Designing a minibinder against a Pseudomonas lipoprotein

Our target is a lipoprotein from Pseudomonas, or possibly one domain of it. The site lies mostly across a set of beta strands and their neighboring loops, where hydrophobic side chains sit among lysines, arginines and histidines.

Here is the target sequence: MRHPVIPPKRFVRPPSCEGQFKVSVNRQPLEVSSLLGRLTLRPELSQAPSHWIWKIIADGKVGHKRTSIGLFFDKDLEPGTYNLLGNERIKVVYNESPHWQSVIYHSAHFQAGAFTLLEADLQSQRLRGTFSFSITAVDFQVTDGTFDVHCK

And here is our starting minibinder, 78 residues long: MKLDRNDPDFIYVLAEMEDAIKLAVKRKYPDKDVDIRAVRFNGERITVTLELNGRELTASANNFEDLVLEVMRVLDAN

Co-folded model of the target and the binder:
């Protein structure tokens, strides 16, 4: 029987990005401690076919809360400014993990959101853009999101 | 499928699970007004909070397939 086995961490080439990921959550900065970025094949959990996506995941803290933000968008998304509400090509995920429990919110839960892609280049592995969103149900205003990252 | 809280991709997998559950619920219960309010993961179990007709319902399991079945069981009972 074959299950996907996550290799020991010392043998996994960590997905790595260098660069900047900045954002404010209710006017407090995300203090990023790790940044992951890569092009990957989206695993299929529905009847839609698999396709390639860019993944950017910033993990850190907002105040005392362990917080991560993920940006996931189609490989072939053209530069431009997009509305996050109802967008099937861009998914943005907000996660906080107080007290050993992760809670996620993603772009289906946003009341407002914008994503600007300035660059996504396969050759240079550079991803650059901006984002913002709000989740009114939990009183989150996420502002001044910027990323300028180089993936390996 | 099982989640690993130590894999940073888990937030993406949870979001994809939510979208897949929404689709399955829409297909099987097109006349129910169901909204997914929250997804939580404690390192072992995934908990989905649903809203149906202004009432909150919960479904919990430790893998995706069982979670879908539990969502459907909860909706069938309400």

The binder lays its first helix across the target's strands, reaching Lys55, Phe72, Lys91 and Val93, while its first strand pairs with the target's backbone at Ser102 and Ile104. Every structure and outcome here comes from prediction, with no affinity measured. Each candidate makes one or more swaps in the best binder so far, which we call the parent.

1. We begin with F10H, which ranks higher than the starting design. In the first helix, the binder's Phe10 rests against the target's Ser102. Histidine keeps that contact and adds a hydrogen bond to the same serine, so a ring with polar atoms seems the better partner here. Although the binder's Tyr12 loses touch with the target's Arg42, this candidate becomes the parent.

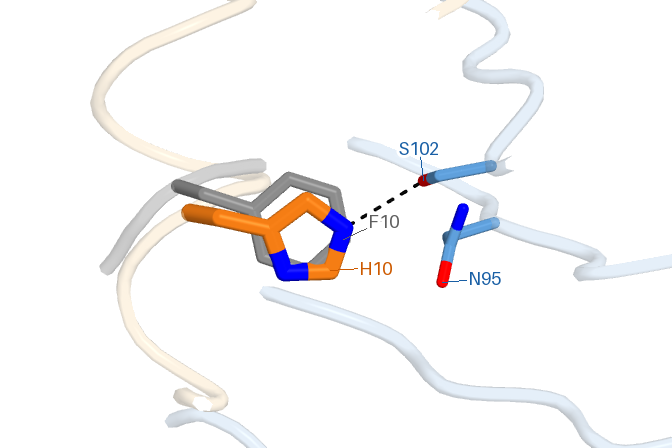
F10H is shown beside the target's Asn95 and Ser102, with the old side chain gray, the new one orange and target residues blue. Throughout, dashed lines are the polar contacts of just the one model drawn; some don't hold up in repeat predictions, and the text doesn't count them.

2. Next comes R5V/D9N/K22R, and it is predicted to boost binding greatly. In a binder loop, Val5 gives up arginine's hydrogen bond to the backbone of target Trp100, while its own backbone bonds to target Arg66. In the helix, Asn9 trades a salt bridge with target Lys55 for a hydrogen bond, and Arg22, like the lysine before it, only grazes the target. We cannot divide the credit, and all three swaps go forward.

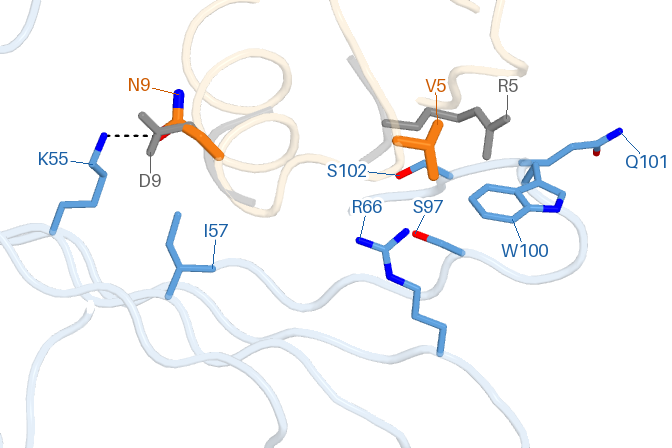
R5V and D9N appear with the target's Lys55, Arg66, Trp100 and Ser102.

3. R22G ranks lower than the parent. The binder's Arg22 only brushes the target's His106 and Ala108, and glycine makes no lasting contact. So little is lost directly that the explanation may lie within the binder, since glycine's flexibility tends to destabilize a helix. We keep arginine.

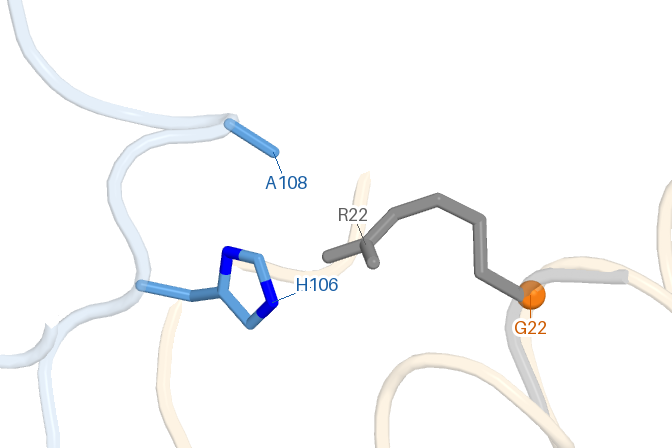
R22G is shown with the target's His106 and Ala108.

4. With E16Y, predicted binding is essentially unchanged. The binder's Glu16 forms salt bridges from the helix to the target's Arg42 and Lys91, whereas tyrosine leans on the target's Glu44 and Leu45. The new packing may roughly repay the lost charge pairs. The parent stays as it is.

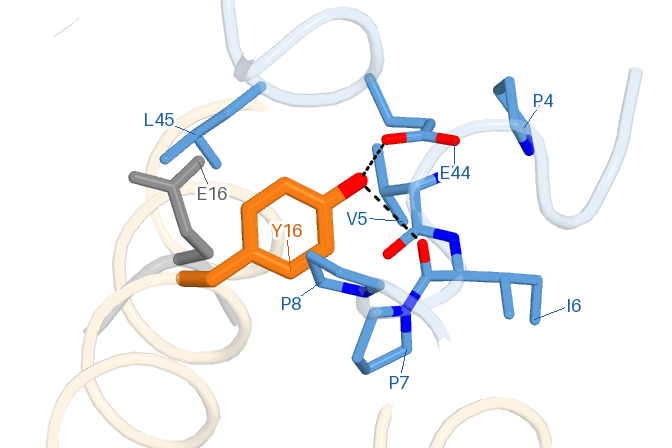
E16Y appears with the target's Glu44, Leu45 and the stretch from Pro4 to Pro8.

5. The R22D candidate is less likely to bind, by the model. Aspartate loses arginine's light touch on the target's His106 and Ala108 and finds no steady partner of its own. The contacts explain little, but aspartate, like glycine, is a poorer helix former than arginine, which could account for both results.

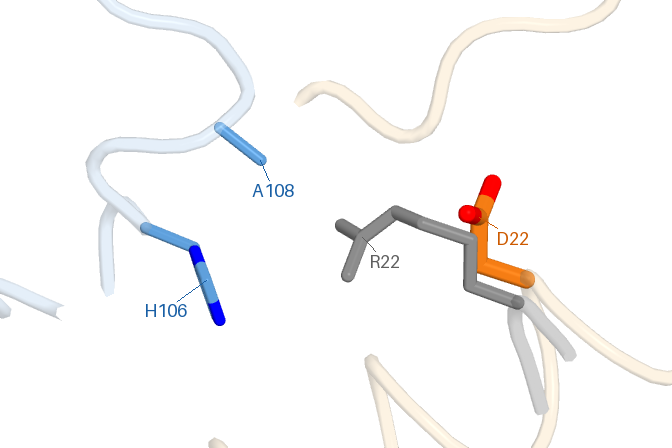
R22D is drawn alongside the target's His106 and Ala108.

6. V5Y is predicted to impair binding severely. Tyrosine lies against the target's Trp100, Gln101 and Ser102, but the backbone hydrogen bond to target Arg66 disappears. Nearby, binder Asn6 leaves target Trp100, and binder Pro8 leaves target Asp59. The bulky ring probably keeps this loop from settling as it does with valine, which we retain.

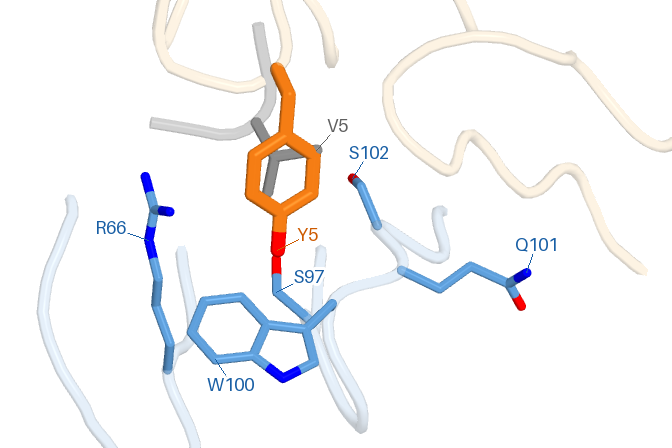
V5Y is shown among the target's Arg66, Trp100, Gln101 and Ser102.

7. A15S is predicted to improve binding. The helix residue Ala15 makes only glancing contact with the target's Lys91, Val93, Ile104 and His106. Serine sits against Lys91 and hydrogen bonds to it. Its hydroxyl apparently gives the lysine a partner while adding very little bulk. This is our new parent.

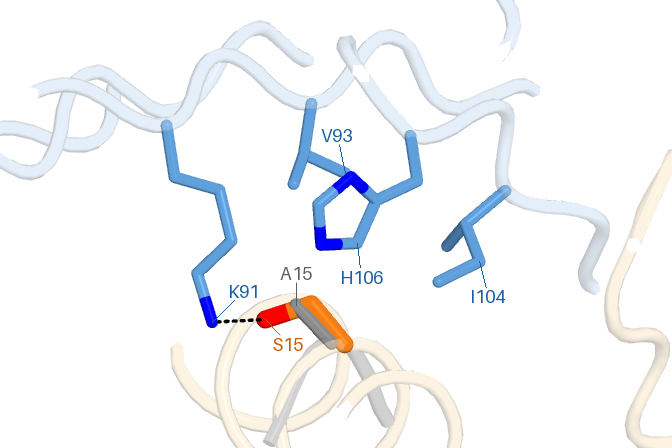
A15S appears with the target's Lys91, Val93, Ile104 and His106.

8. N9L/D19N/F41Q ranks far lower. Binder Leu9 cannot make asparagine's hydrogen bond to target Lys55 and instead touches target Pro14 and Leu36. Binder Asn19 loses aspartate's salt bridges to target Arg42 and Lys91 and its hydrogen bond to target His106. The binder's Ser15 and Glu16 also let go of Lys91, while its Gln41 preserves the strand pairing. The broken polar network is a plausible cause, though no swap is tested alone.

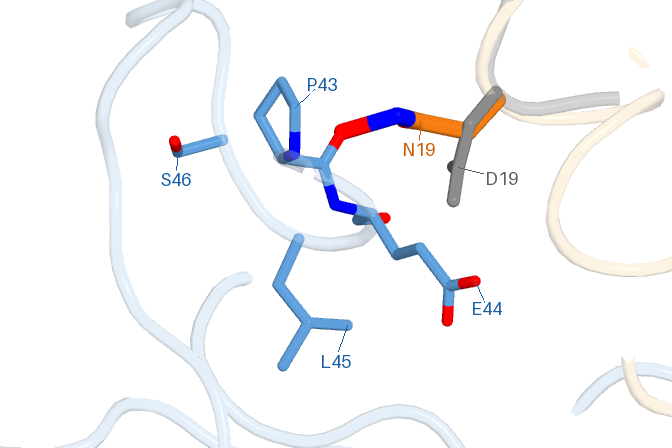
D19N is shown near the target's Pro43, Glu44, Leu45 and Ser46, with the old binder laid onto the new pose.

9. R22P is predicted to diminish binding. Proline has no steady contact with the target, and the binder's first strand rearranges its contacts around target His109 and loses one with target Tyr105. Proline lacks the backbone amide hydrogen that a helix uses. Three poor helix formers now rank below Arg22, suggesting that it matters mainly for supporting the binder's helix.

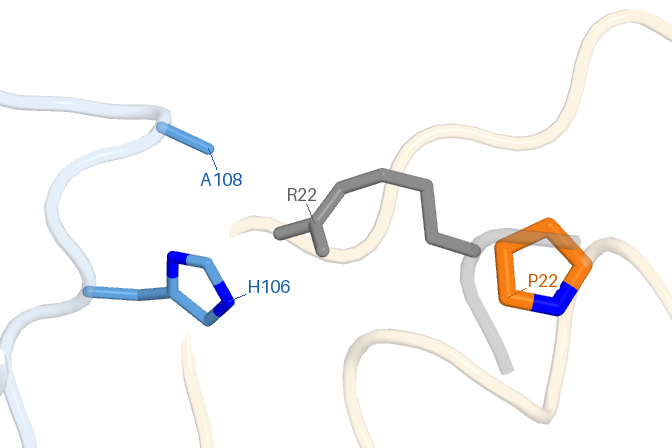
R22P is drawn with the target's His106 and Ala108.

10. With S15L, the binder is far less likely to bind, by the model. Leucine reaches the target's Phe72, Val93 and His106, but serine's hydrogen bond to target Lys91 is gone. So are the salt bridges to that lysine from the binder's Glu16 and Asp19. Extra hydrophobic contact seems a poor exchange for leaving a charged group without these partners, and serine stays.

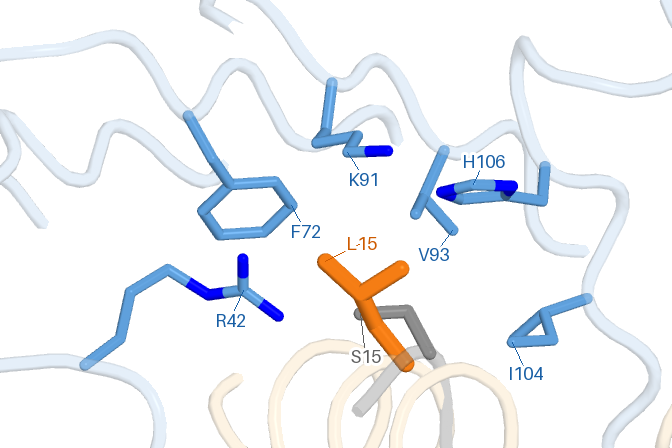
S15L appears among the target's Phe72, Lys91, Val93 and His106.

11. P8D ranks far below the parent. At the start of the binder's helix, Pro8 rests on the target's Asp59. Aspartate instead meets the target's Leu36 and Ile57 and forms a salt bridge with its Lys55. The whole binder shifts, and its Val5 loses hold of target Arg66 and Ser102. Repulsion from Asp59, or the pull of Lys55, may drive the move. Notice that a new salt bridge can accompany a poorer interface.

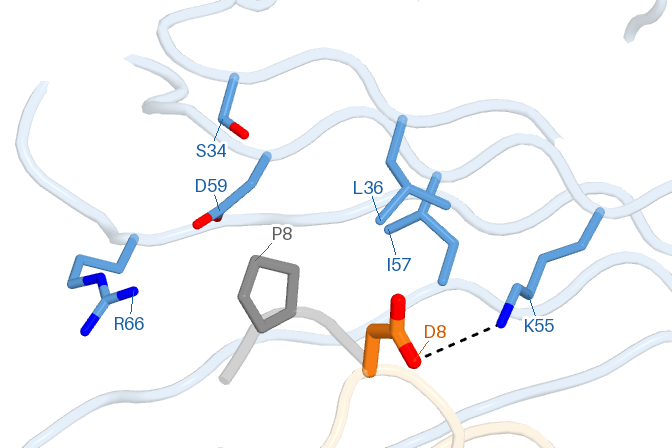
P8D is shown with the target's Leu36, Lys55, Ile57 and Asp59.

12. E16Q/V39Y/N42Q is predicted to impair binding sharply. In the parent, Glu16 pairs with target Arg42 and Lys91, Val39 sits on target Ile104 within the strand pairing, and the loop residue Asn42 touches target Gln101. The candidate cannot be placed reliably, so we have no new contacts to read. Tyrosine might crowd the paired strands, but with three swaps together that remains a guess.

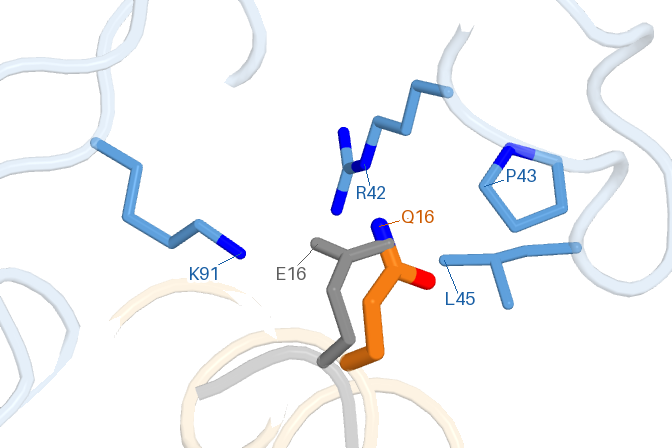
E16Q is shown by the target's Arg42 and Lys91, with the candidate laid onto the parent's pose.

13. D7S ranks about level with the parent. Neither aspartate nor serine at this binder loop position makes a lasting contact with the target, so the charge appears to matter little to the interface. With nothing gained, Asp7 remains.

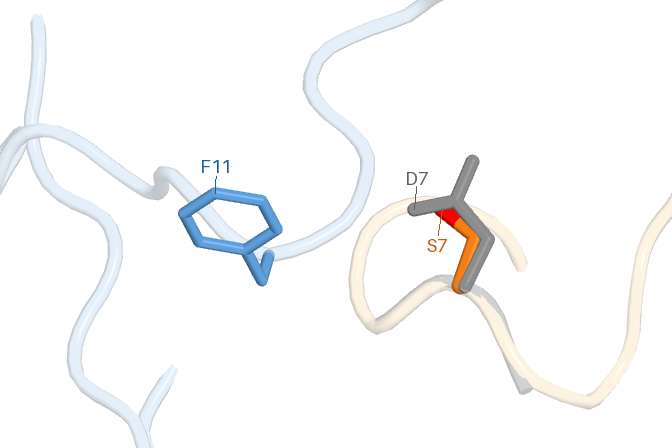
D7S is drawn with the target's Phe11.

14. For I11L/E16Q/E18L, the model makes binding much less likely. The parent's Ile11 nestles among the target's Ile57, Val93, Asn95 and Ile104, its Glu16 supplies salt bridges, and its Glu18 lies against target His106. No dependable arrangement emerges once these helix residues change. E16Q also appears in candidate 12, but we should be slow to blame it, because E16Y removes the same charge from an earlier parent at no evident cost.

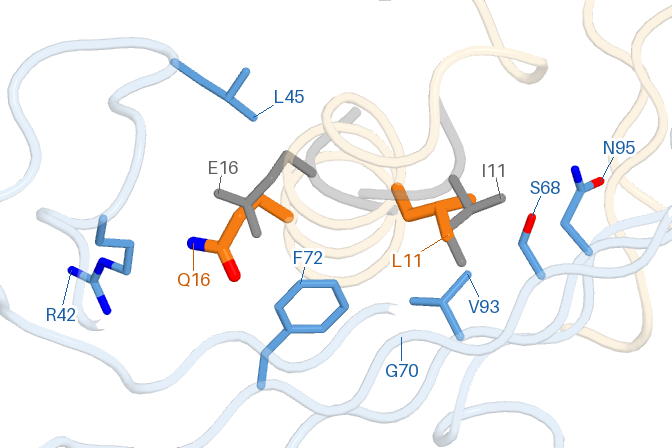
I11L and E16Q appear with the target's Arg42, Phe72, Val93 and Asn95.

15. L14K is predicted to diminish binding greatly. From the binder's helix, Leu14 covers the target's Ile104, whereas lysine finds no stable contact. The binder moves, and its Val5, Pro8 and His10 all lose interactions. Since this is a single swap, we can reasonably infer that a charge is poorly tolerated against this hydrophobic spot.

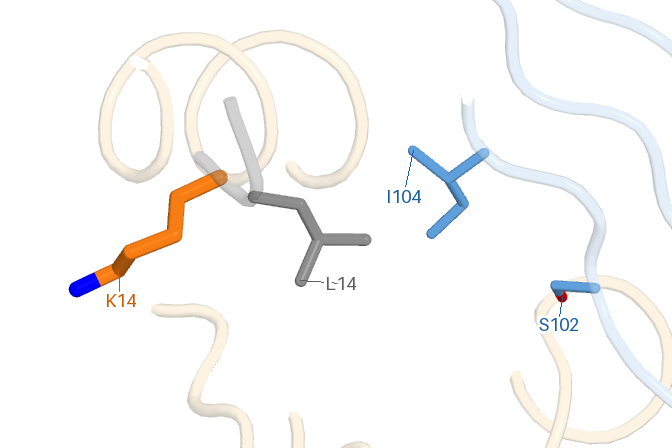
L14K is shown beside the target's Ser102 and Ile104.

16. R37N leaves the ranking about where it is. In the binder's first strand, arginine and asparagine both lie against the target's His109, so that contact seems to need neither length nor positive charge. The swap is not carried forward.

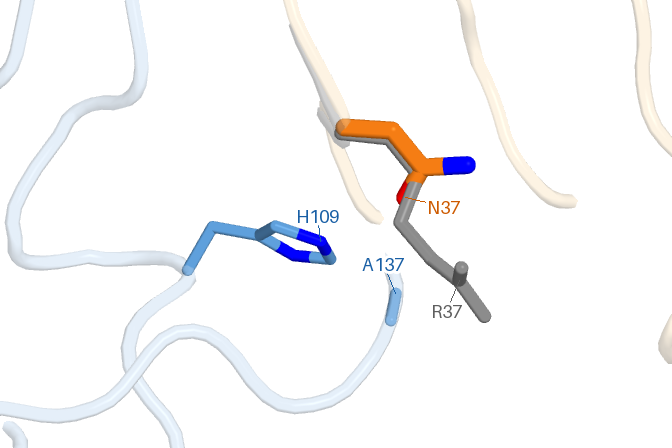
R37N appears with the target's His109 and Ala137.

17. The N6L/I11N/L23P candidate ranks far lower. In the parent, Asn6 touches target Trp100, Ile11 occupies the largely hydrophobic patch around target Val93, and Leu23 rests on target Leu45 and Ser46. The candidate has no trustworthy placement. A polar residue on that patch and a proline in the helix could each do harm, but we cannot separate the three swaps.

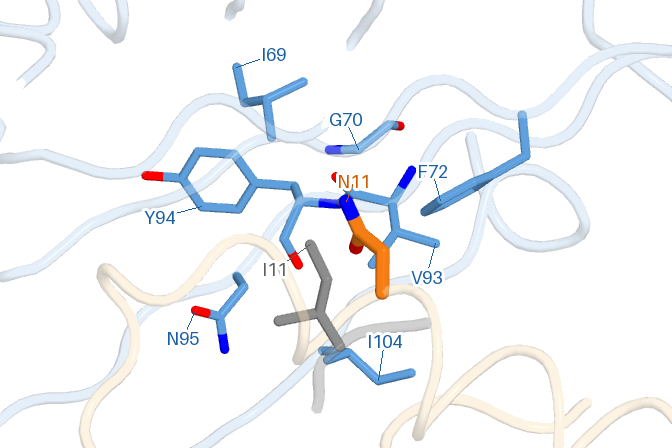
I11N is shown near the target's Phe72, Val93, Asn95 and Ile104, with the candidate laid onto the parent's pose.

18. With P8A, the binder is about as likely to bind as the parent, by the model. Proline's contact with target Asp59 gives way to a faint touch on target Ile57 and Asp59. Compare this with P8D: the proline ring looks dispensable, which points to the added aspartate as the trouble there. The parent keeps Pro8.

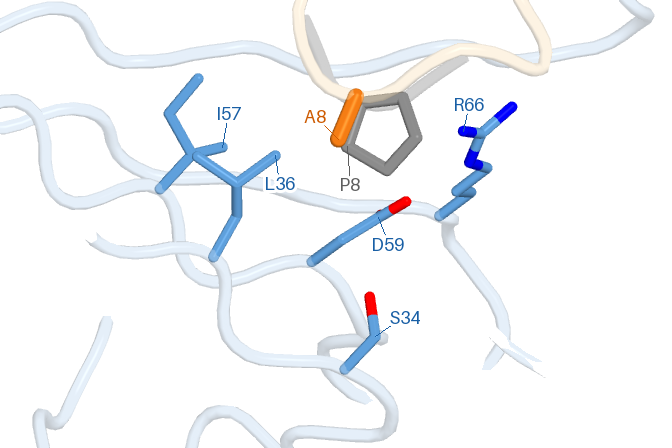
P8A is drawn with the target's Leu36, Ile57 and Asp59.

19. D19E has little effect on predicted binding. Glutamate keeps the salt bridge to target Lys91 and the hydrogen bond to target His106. However, it loses target Arg42 and approaches the like charge of target Glu88, while the binder's Ser15 and Glu16 part from Lys91. The contacts do not explain why these losses cost so little. Asp19 stays.

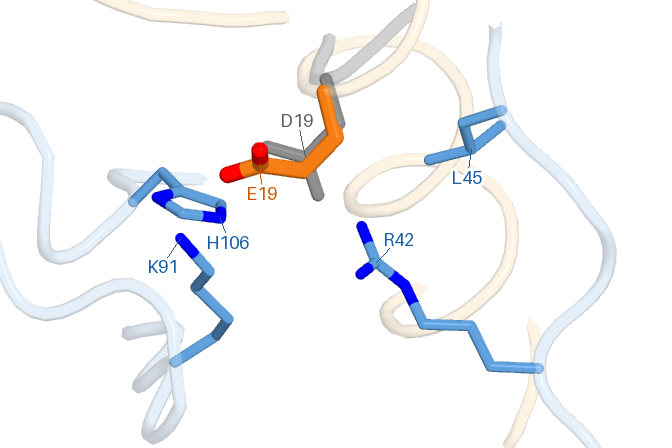
D19E appears with the target's Arg42, Leu45, Lys91 and His106.

The best design overall is therefore candidate 7, which carries R5V/D9N/F10H/A15S/K22R. It ranks far higher than the start, and its interface is predicted with confidence.

Here is its sequence: MKLDVNDPNHIYVLSEMEDAIRLAVKRKYPDKDVDIRAVRFNGERITVTLELNGRELTASANNFEDLVLEVMRVLDAN

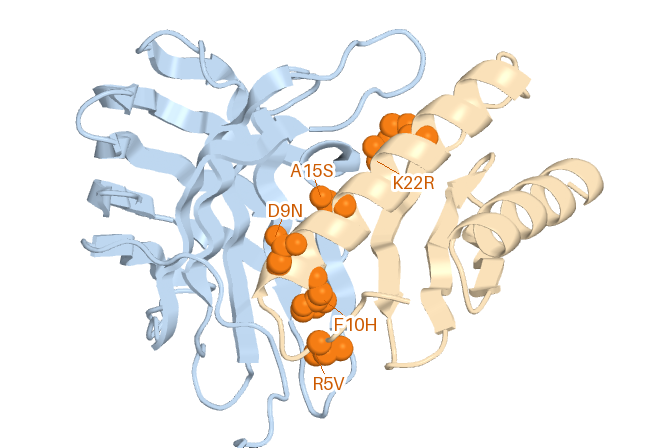
The whole final complex is shown with the target pale blue, the binder pale orange and the side chains that differ from the start as orange spheres.

So what does this target want? The predictions favor a helix with a hydrophobic center: binder Ile11 and Leu14 meet the patch around target Ile104, and binder Tyr12 lies on target Ile53, Lys55 and Phe72. Alongside it, the binder's Val39 and Phe41 pair their backbones with target Ile104 and Ser102.

Around that center, they favor polar partners. A small hydrogen-bonding serine at binder position 15 and an acid at 19 engage target Lys91, and histidine at binder position 10 bonds to target Ser102. The top design also has a compact Val5 near target Arg66 and Asn9 bonded to target Lys55, though those swaps arrive in one group with Arg22. Binder position 8 does well with a small, uncharged residue, and 22 seems to prefer a good helix former. Positions 7, 16 and 37 tolerate the single swaps tried.

Finally, the predictions advise against a bulky ring at binder position 5, an acid at 8, a positive charge at 14, a large hydrophobic side chain at 15 and helix-weakening residues at 22. At this site, weigh any added contact against the neighboring ones it displaces.